# Mutations in a minibinder modelled against a CcdB family protein

The target is a CcdB family protein from Yersiniaceae, or possibly one domain of it: MLTTRLVIPLFPIRKIRAQPPERLCPVIDVCGDRFVVMTHEMASIRRSLLGDVAGNASSDRGRIKNAIDFLINSF

The starting design is a 91-residue minibinder: MTEAELRRILRRNRRHAARVLRIVRRPLRREGVDVDAIERELDRQIAAVRTLADANRVFAAFKRRLKDAIERNLVGGGLKEVRPSDERIVI

Folding the sequences together gives this model.
């Protein structure tokens, strides 16, 4: 769909009850808060549901790419 | 390496590929990625595998194709921008 994008949910670490494997779901810092990257819960959502940019994860891009690699390669 | 050992490796890797596809098929399909074609090509290439090097090459190509499809379709300028969505935050 031209009107949708693939996203990976970020879940606040303080709300985590059972932390997933760290290589699959790394922890990143966004605006002073820590979030778990829920790589295995990627989803397609409509662009109209996305708010404006609220933070920057450029320094964690490699960590997130490694998590995607781990998802694909976890044999 | 024996033929039996190679076939065991192929089956194991193919089972993992099935698990990964189960996670990504629906969201990638919604983004217009022909995941079924990716899966068919993998199976076609597996049928031609004769060596461990062939197996490694086939699965590496499959993984690269999925990785490229995922990264190409992610929101936020290639894993840079964080945005709210409903009650959640996403990348």

All structures and binding outcomes described here are computational predictions, not experimental measurements.

## Lysine 63 to tryptophan

The starting design serves as the reference, and the first candidate changes its lysine 63 to tryptophan. Lys63, in helix 3, lies against target Ile72, Asn73 and Phe75 and hydrogen bonds to Asn73. The calculation strongly disfavors the mutation. Trp63 retains only the Ile72 contact, which suggests that a rigid ring serves this site less well than a flexible chain with a polar tip.

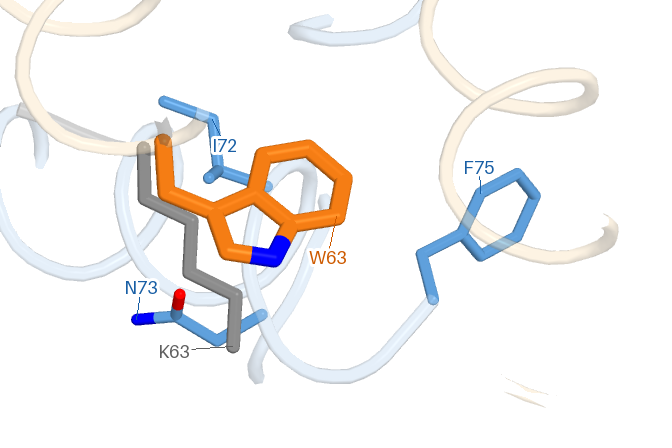
Binder lysine 63 (gray) to tryptophan (orange), with target Ile72, Asn73 and Phe75 (blue). In every panel, a dashed line is a polar contact in that particular model; a bond that most other predictions lack is treated as absent in the text.

## Leucine 74 to alanine

Binder Leu74, also in helix 3, covers target Leu6, Val7 and Ile8 and makes a backbone hydrogen bond to Arg5. With alanine here, the modelled interaction gets weaker. Ala74 only grazes target Leu6, and the binder shifts position. A methyl group is probably too small to cover this hydrophobic strand.

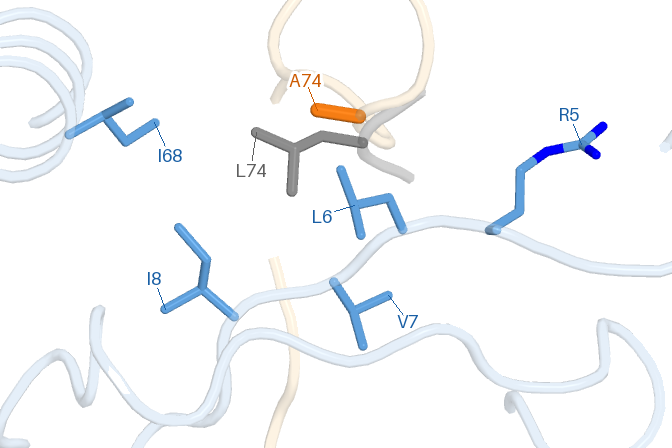
Leucine 74 to alanine, beside target Arg5 to Ile8 and Ile68.

## Arginine 30 to threonine

In helix 1, binder Arg30 touches target Ser44 and shares a backbone hydrogen bond with Met1. The threonine candidate ranks level with the reference and is not adopted. Thr30 keeps the Ser44 contact without the bond to Met1, so neither that bond nor the positive charge appears essential.

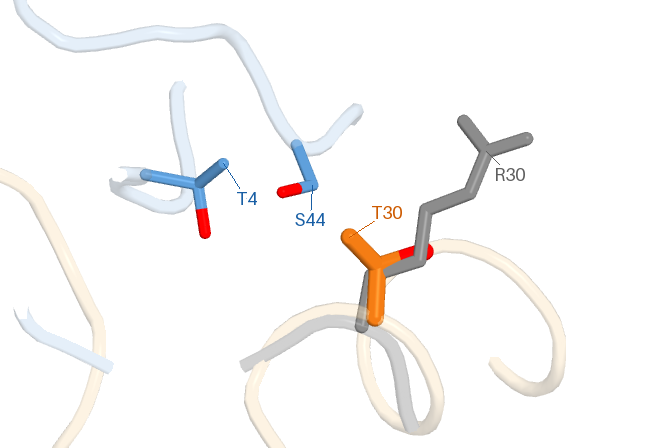
Arginine 30 to threonine, with target Thr4 and Ser44.

## Lysine 67 to phenylalanine and valine 75 to proline

Both positions lie in the binder's helix 3. Lys67 contacts target Ile72 and forms a salt bridge with Asp69, while Val75 touches Arg5 and Val7 and bonds to the Leu6 backbone. The pair leaves the modelled interaction essentially unchanged. Phe67 gives up the salt bridge but adds target Ile68, and Pro75, which has no amide hydrogen, keeps only Arg5. Gains and losses may cancel.

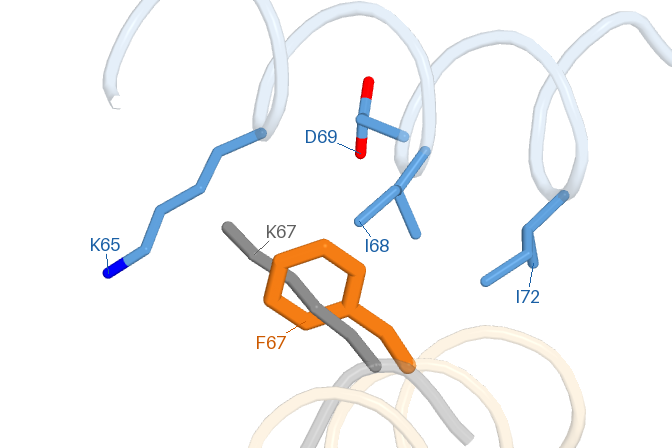
Lysine 67 to phenylalanine, with target Lys65, Ile68, Asp69 and Ile72.

## Lysine 67 to proline

Here binder Lys67, the neighbor of target Asp69 and Ile72, becomes proline. The candidate ranks far lower. Pro67 still touches both residues but forms no salt bridge. Since the phenylalanine candidate also lacks that bridge and holds its rank, disruption of helix 3 by proline is the likelier cause.

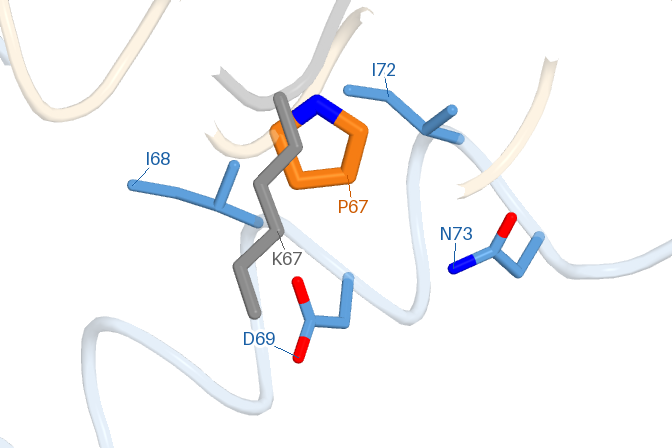
Lysine 67 to proline, with target Ile68, Asp69, Ile72 and Asn73.

## Leucine 28 to serine and glutamate 81 to methionine

Binder Leu28, in helix 1, only brushes target Leu6, and Glu81, in strand 1, rests on target Val53. The calculation disfavors the combination. Met81 reaches target Val30 and Gly55 to Ala57, bonding to the Gly55 backbone, while Ser28 skims Thr4. Helix 1, however, loses contacts with target Met42, Ala43 and Ser44. That loss may outweigh the gains, though neither mutation can be blamed alone.

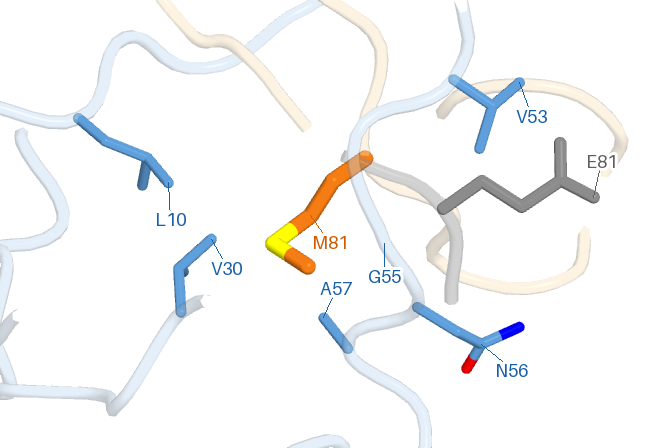
Glutamate 81 to methionine, with target Leu10, Val30, Val53 and Gly55 to Ala57.

## Isoleucine 89 to aspartate

Binder Ile89, in strand 2, pairs with the backbone of target Leu10 and lies against Leu10 and Phe35. Aspartate is neither favored nor disfavored by the calculation, and the reference stands. Asp89 makes no lasting contact with the target, and contacts rearrange around binder residues 79 to 83. This end of the binder may be adaptable enough to absorb the loss.

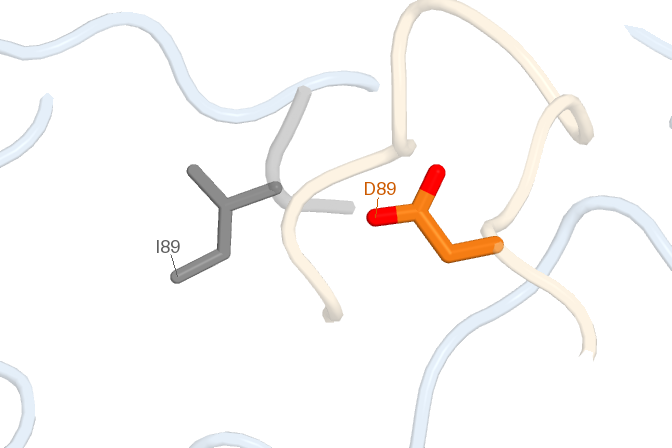
Isoleucine 89 to aspartate, with the old binder laid onto the new pose and no target residue near enough to draw.

## Leucine 28 to tyrosine

Binder Leu28, with its marginal contact to target Leu6, now becomes tyrosine. This candidate falls far below the reference. The model cannot place the binder reliably, so the contacts offer no explanation. Leu28 may matter for seating helix 1 within the binder's own fold.

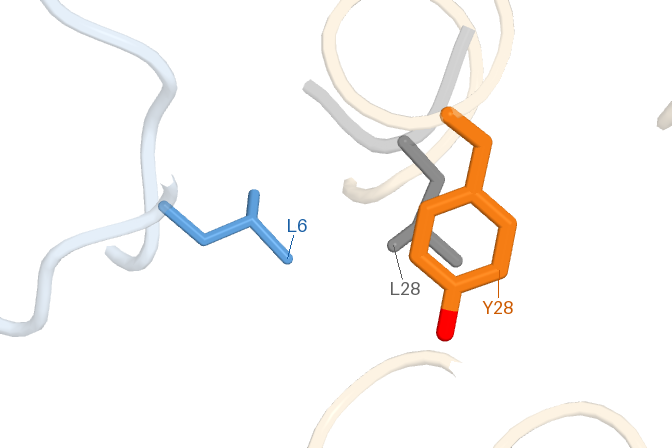
Leucine 28 to tyrosine, with target Leu6.

## Proline 27 to isoleucine

Binder Pro27 sits in helix 1 against target Leu6, Met42 and Ala43. Isoleucine makes the modelled interaction much weaker. Ile27 touches the same three residues, so its own contacts do not account for the drop. Binder Ile23 does lose target His40, hinting at a change in how the helix lies.

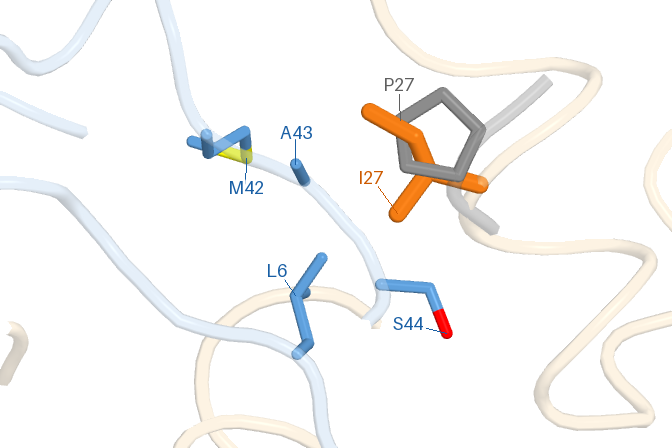
Proline 27 to isoleucine, with target Leu6, Met42, Ala43 and Ser44.

## Leucine 79 to glycine and isoleucine 91 to proline

Binder Leu79, in the loop after helix 3, contacts target Arg61, Ile64 and Lys65. The terminal Ile91 pairs with the backbone of target Ile8 and touches Ile8 and Leu10. The double mutant ranks about the same and is set aside. Gly79 just reaches target Gly55 and Asn56, and Pro91 has no stable partner. A new backbone bond from binder Gly77 to target Arg61 may partly compensate.

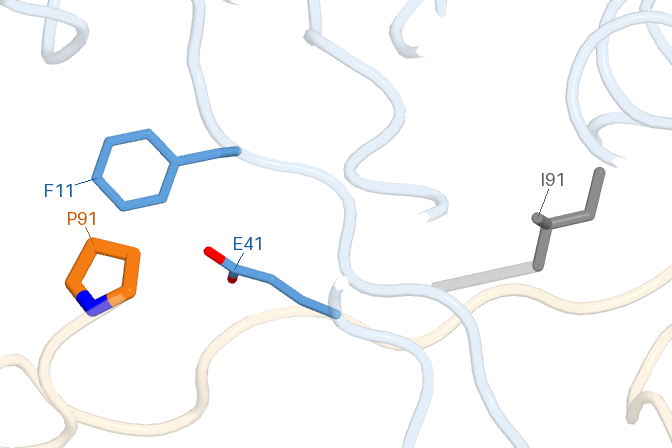
Isoleucine 91 to proline, with the old binder laid onto the new pose and target Phe11 and Glu41 drawn.

## Proline 27 to valine

This candidate puts valine in place of binder Pro27, against target Leu6, Met42 and Ala43. It is heavily disfavored by the calculation. As with isoleucine, all three contacts survive and leave the result unexplained. Both replacements branch at the beta carbon and may fit poorly, or proline may give helix 1 a bend that suits this surface.

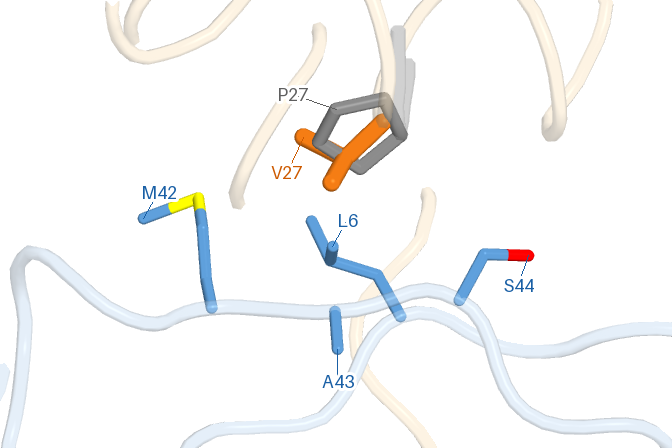
Proline 27 to valine, with target Leu6, Met42, Ala43 and Ser44.

## Lysine 80 to glutamine

Binder Lys80, in the loop, bonds to the backbone of target Ala57 and touches Ser58 and Arg61, bringing two positive charges together. With glutamine the modelled interaction gets stronger, and this candidate becomes the reference. Gln80 keeps the backbone bond and the Ser58 contact, while binder Leu79 gains target Ile68 and binder Ile91 gains target Ile64. Relief of repulsion is a plausible reason, although several earlier candidates separate these charges without a net gain.

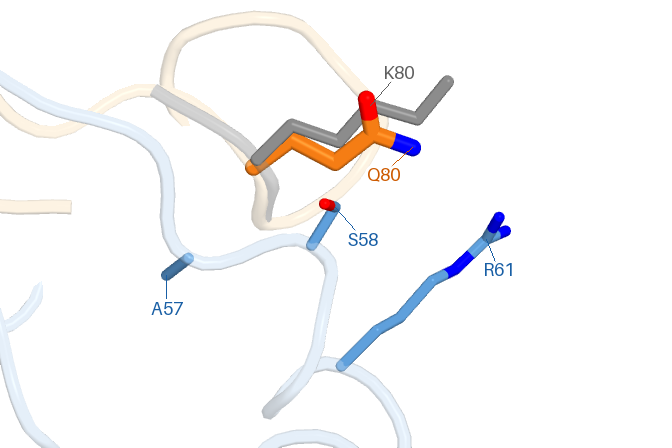
Lysine 80 to glutamine, with target Ala57, Ser58 and Arg61.

## Lysine 67 to tyrosine and valine 75 to leucine

In the Gln80 reference, binder Lys67 touches target Ile72 and forms its salt bridge with Asp69. Binder Val75 contacts target Arg5, Val7 and Leu50 and bonds to the Leu6 backbone. The candidate ranks higher, and both mutations are carried forward. Tyr67 spreads over target Ile68, Asp69 and Ile72. Leu75 changes partners, meeting target Ile64 and Lys65 and making a backbone hydrogen bond to Arg61. Fuller coverage of this target helix probably helps, but the two contributions cannot be separated.

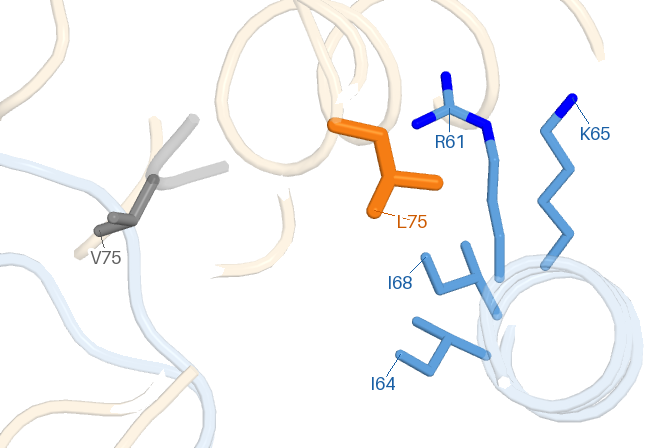
Valine 75 to leucine, with the old binder laid onto the new pose and target Arg61, Ile64, Lys65 and Ile68 drawn.

## Isoleucine 70 to valine and glycine 78 to serine

Binder Ile70, in helix 3, lies against target Met42, Ile68 and Ile72, and the loop residue Gly78 makes a backbone hydrogen bond to target Arg61. The modelled interaction weakens sharply. Val70 no longer reaches Ile72, Ser78 loses the Arg61 bond, and binder Gln80 lets go of target Ala57. Thinner hydrophobic packing, a loop that needs glycine's flexibility, or both could be responsible.

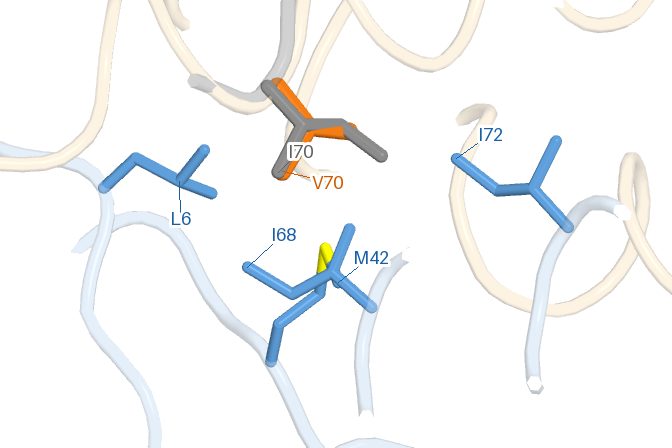
Isoleucine 70 to valine, with target Leu6, Met42, Ile68 and Ile72.

## Proline 84 to alanine and isoleucine 91 to proline

Binder Pro84, in strand 1, touches target Gly51 and bonds to its backbone, while Ile91 pairs with target Ile8 and contacts Leu10 and Ile64. The candidate ranks much lower. Ala84 bonds to target Gly51 and Asp52, but Pro91 touches only Ala43, and binder Ile89 loses its pairing with target Leu10. Strand 2 seems to come loose. Pro91 is tolerated in the earlier Gly79 candidate, so its cost may depend on the surrounding sequence, or Ala84 may be at fault.

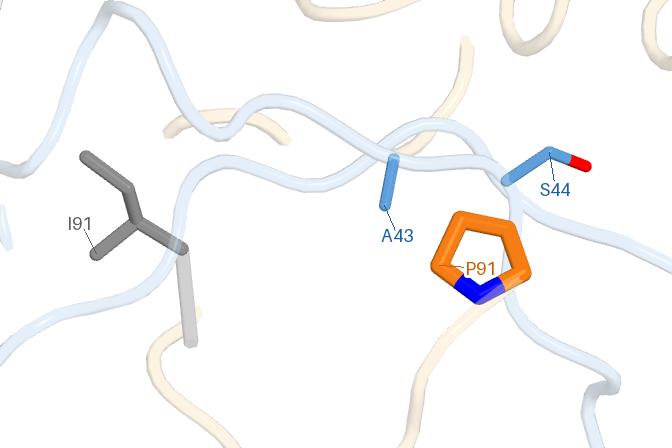
Isoleucine 91 to proline, with the old binder laid onto the new pose and target Ala43 and Ser44 drawn.

## Valine 24 to glycine and isoleucine 91 to tyrosine

Binder Val24, in helix 1, rests on target Met42, and Ile91 lies against target Ile8, Leu10 and Ile64. Together the mutations are disfavored by the calculation. Gly24 loses contact, Tyr91 keeps the backbone bond to Ile8 but turns toward target Ala57 and Ile64, and the pose moves. Glycine may loosen the helix, or the ring may be too bulky for its site.

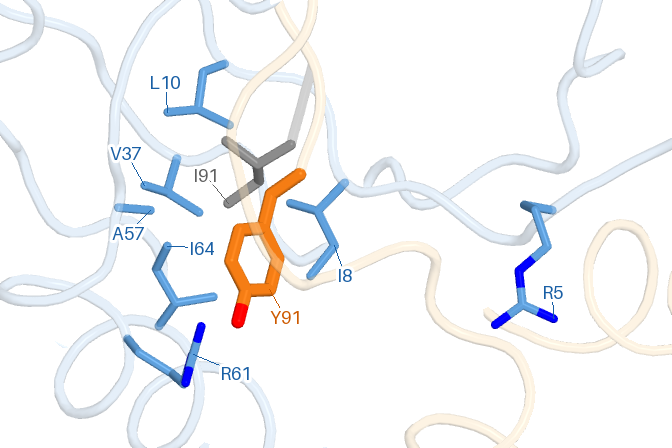
Isoleucine 91 to tyrosine, with target residues including Ile8, Leu10, Ala57 and Ile64.

## Leucine 66 to lysine and arginine 88 to histidine

Binder Leu66, in helix 3, makes slight contact with target Ile72. Binder Arg88, in strand 2, touches target Pro9 and forms a salt bridge with Glu41. This candidate drops far in rank, and no dependable complex emerges. Lysine might disturb the binder's core, and the shorter, mostly neutral histidine might forfeit the bridge, but both ideas are conjecture.

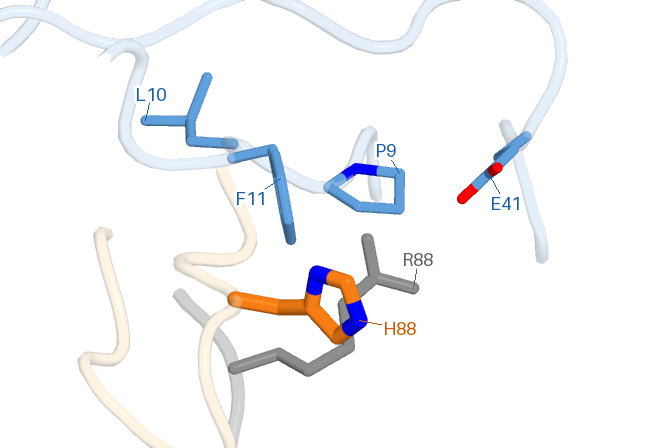
Arginine 88 to histidine, with target Pro9, Leu10, Phe11 and Glu41.

## Isoleucine 91 to valine

Binder Ile91, which touches target Ile8, Leu10 and Ile64, is shortened by one carbon. The modelled interaction stays much the same, and isoleucine is retained. Val91 preserves the backbone bond to Ile8 and the contacts with Leu10 and Ile64. A smaller, strand-favoring hydrophobic residue apparently suffices.

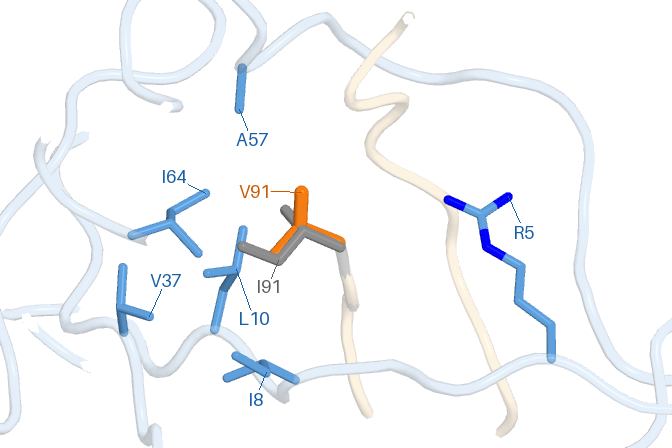
Isoleucine 91 to valine, with target residues including Ile8, Leu10 and Ile64.

## Glutamate 31 to tyrosine and arginine 83 to serine

Binder Glu31, in helix 1, hydrogen bonds to target Thr4, Ser44 and the Arg5 backbone. Binder Arg83, in strand 1, lies along target Leu50, Gly51 and Val53, near the positive Arg5. The calculation disfavors this pair by a wide margin. Tyr31 touches target Thr4, Arg5 and Leu6 but makes none of the hydrogen bonds, and Ser83 scarcely reaches Gly51. Either loss could outweigh the removal of a like charge.

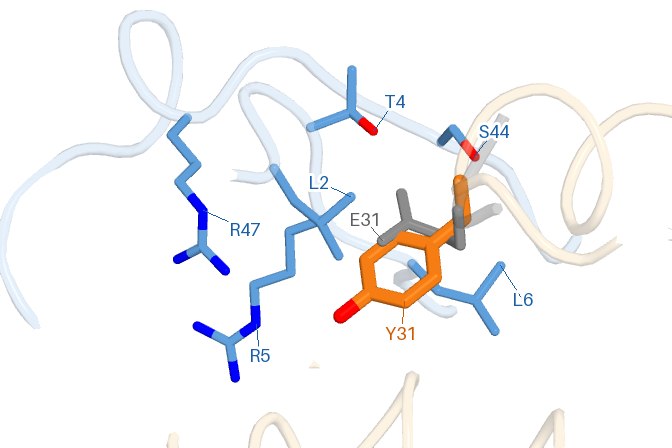
Glutamate 31 to tyrosine, with target Leu2, Thr4, Arg5, Leu6, Ser44 and Arg47.

## The resulting design and what the target favors

The best design combines lysine 80 to glutamine, lysine 67 to tyrosine and valine 75 to leucine. It ranks far higher than the starting design, and its interface is predicted with confidence.

Its sequence is: MTEAELRRILRRNRRHAARVLRIVRRPLRREGVDVDAIERELDRQIAAVRTLADANRVFAAFKRRLYDAIERNLLGGGLQEVRPSDERIVI

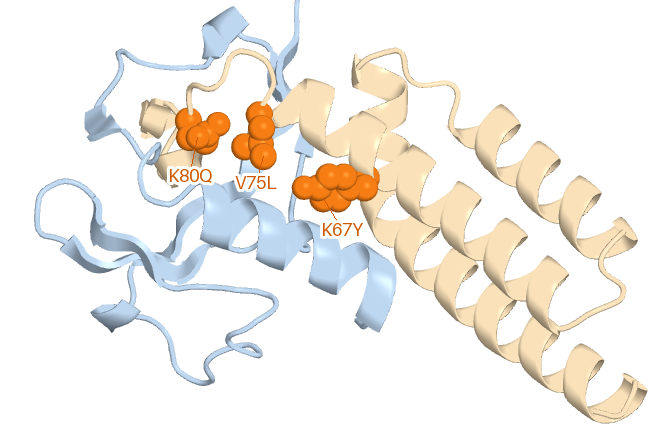
The whole final complex, with the target pale blue, the binder pale orange and the side chains that differ from the start as orange spheres.

The predictions favor generous nonpolar coverage from the binder's helix 3. Leu74 covers target Leu6 to Ile8, Ile70 meets target Met42, Ile68 and Ile72, and Tyr67 and Leu75, favored as a pair, lie along the target helix from Ile64 to Ile72. Binder position 63 does better with lysine than tryptophan. In helix 1, the calculation prefers proline at 27, against target Met42 and Ala43, and leucine at 28 despite its minimal contact. Binder Glu31 supplies hydrogen bonds to target Thr4, Arg5 and Ser44, although its value is tested only alongside another mutation.

Near target Arg61, the predictions favor neutral glutamine over lysine at binder position 80. The binder's strands add backbone pairing with target Ile8, Leu10, Gly51, Ala54 and Gly55, with either isoleucine or valine serving at 91. Binder positions 30 and 89 appear tolerant in the starting design. The changes to avoid, on these calculations, are proline at 67, branched replacements for Pro27, large rings at 28 or 63, and shrinking Leu74.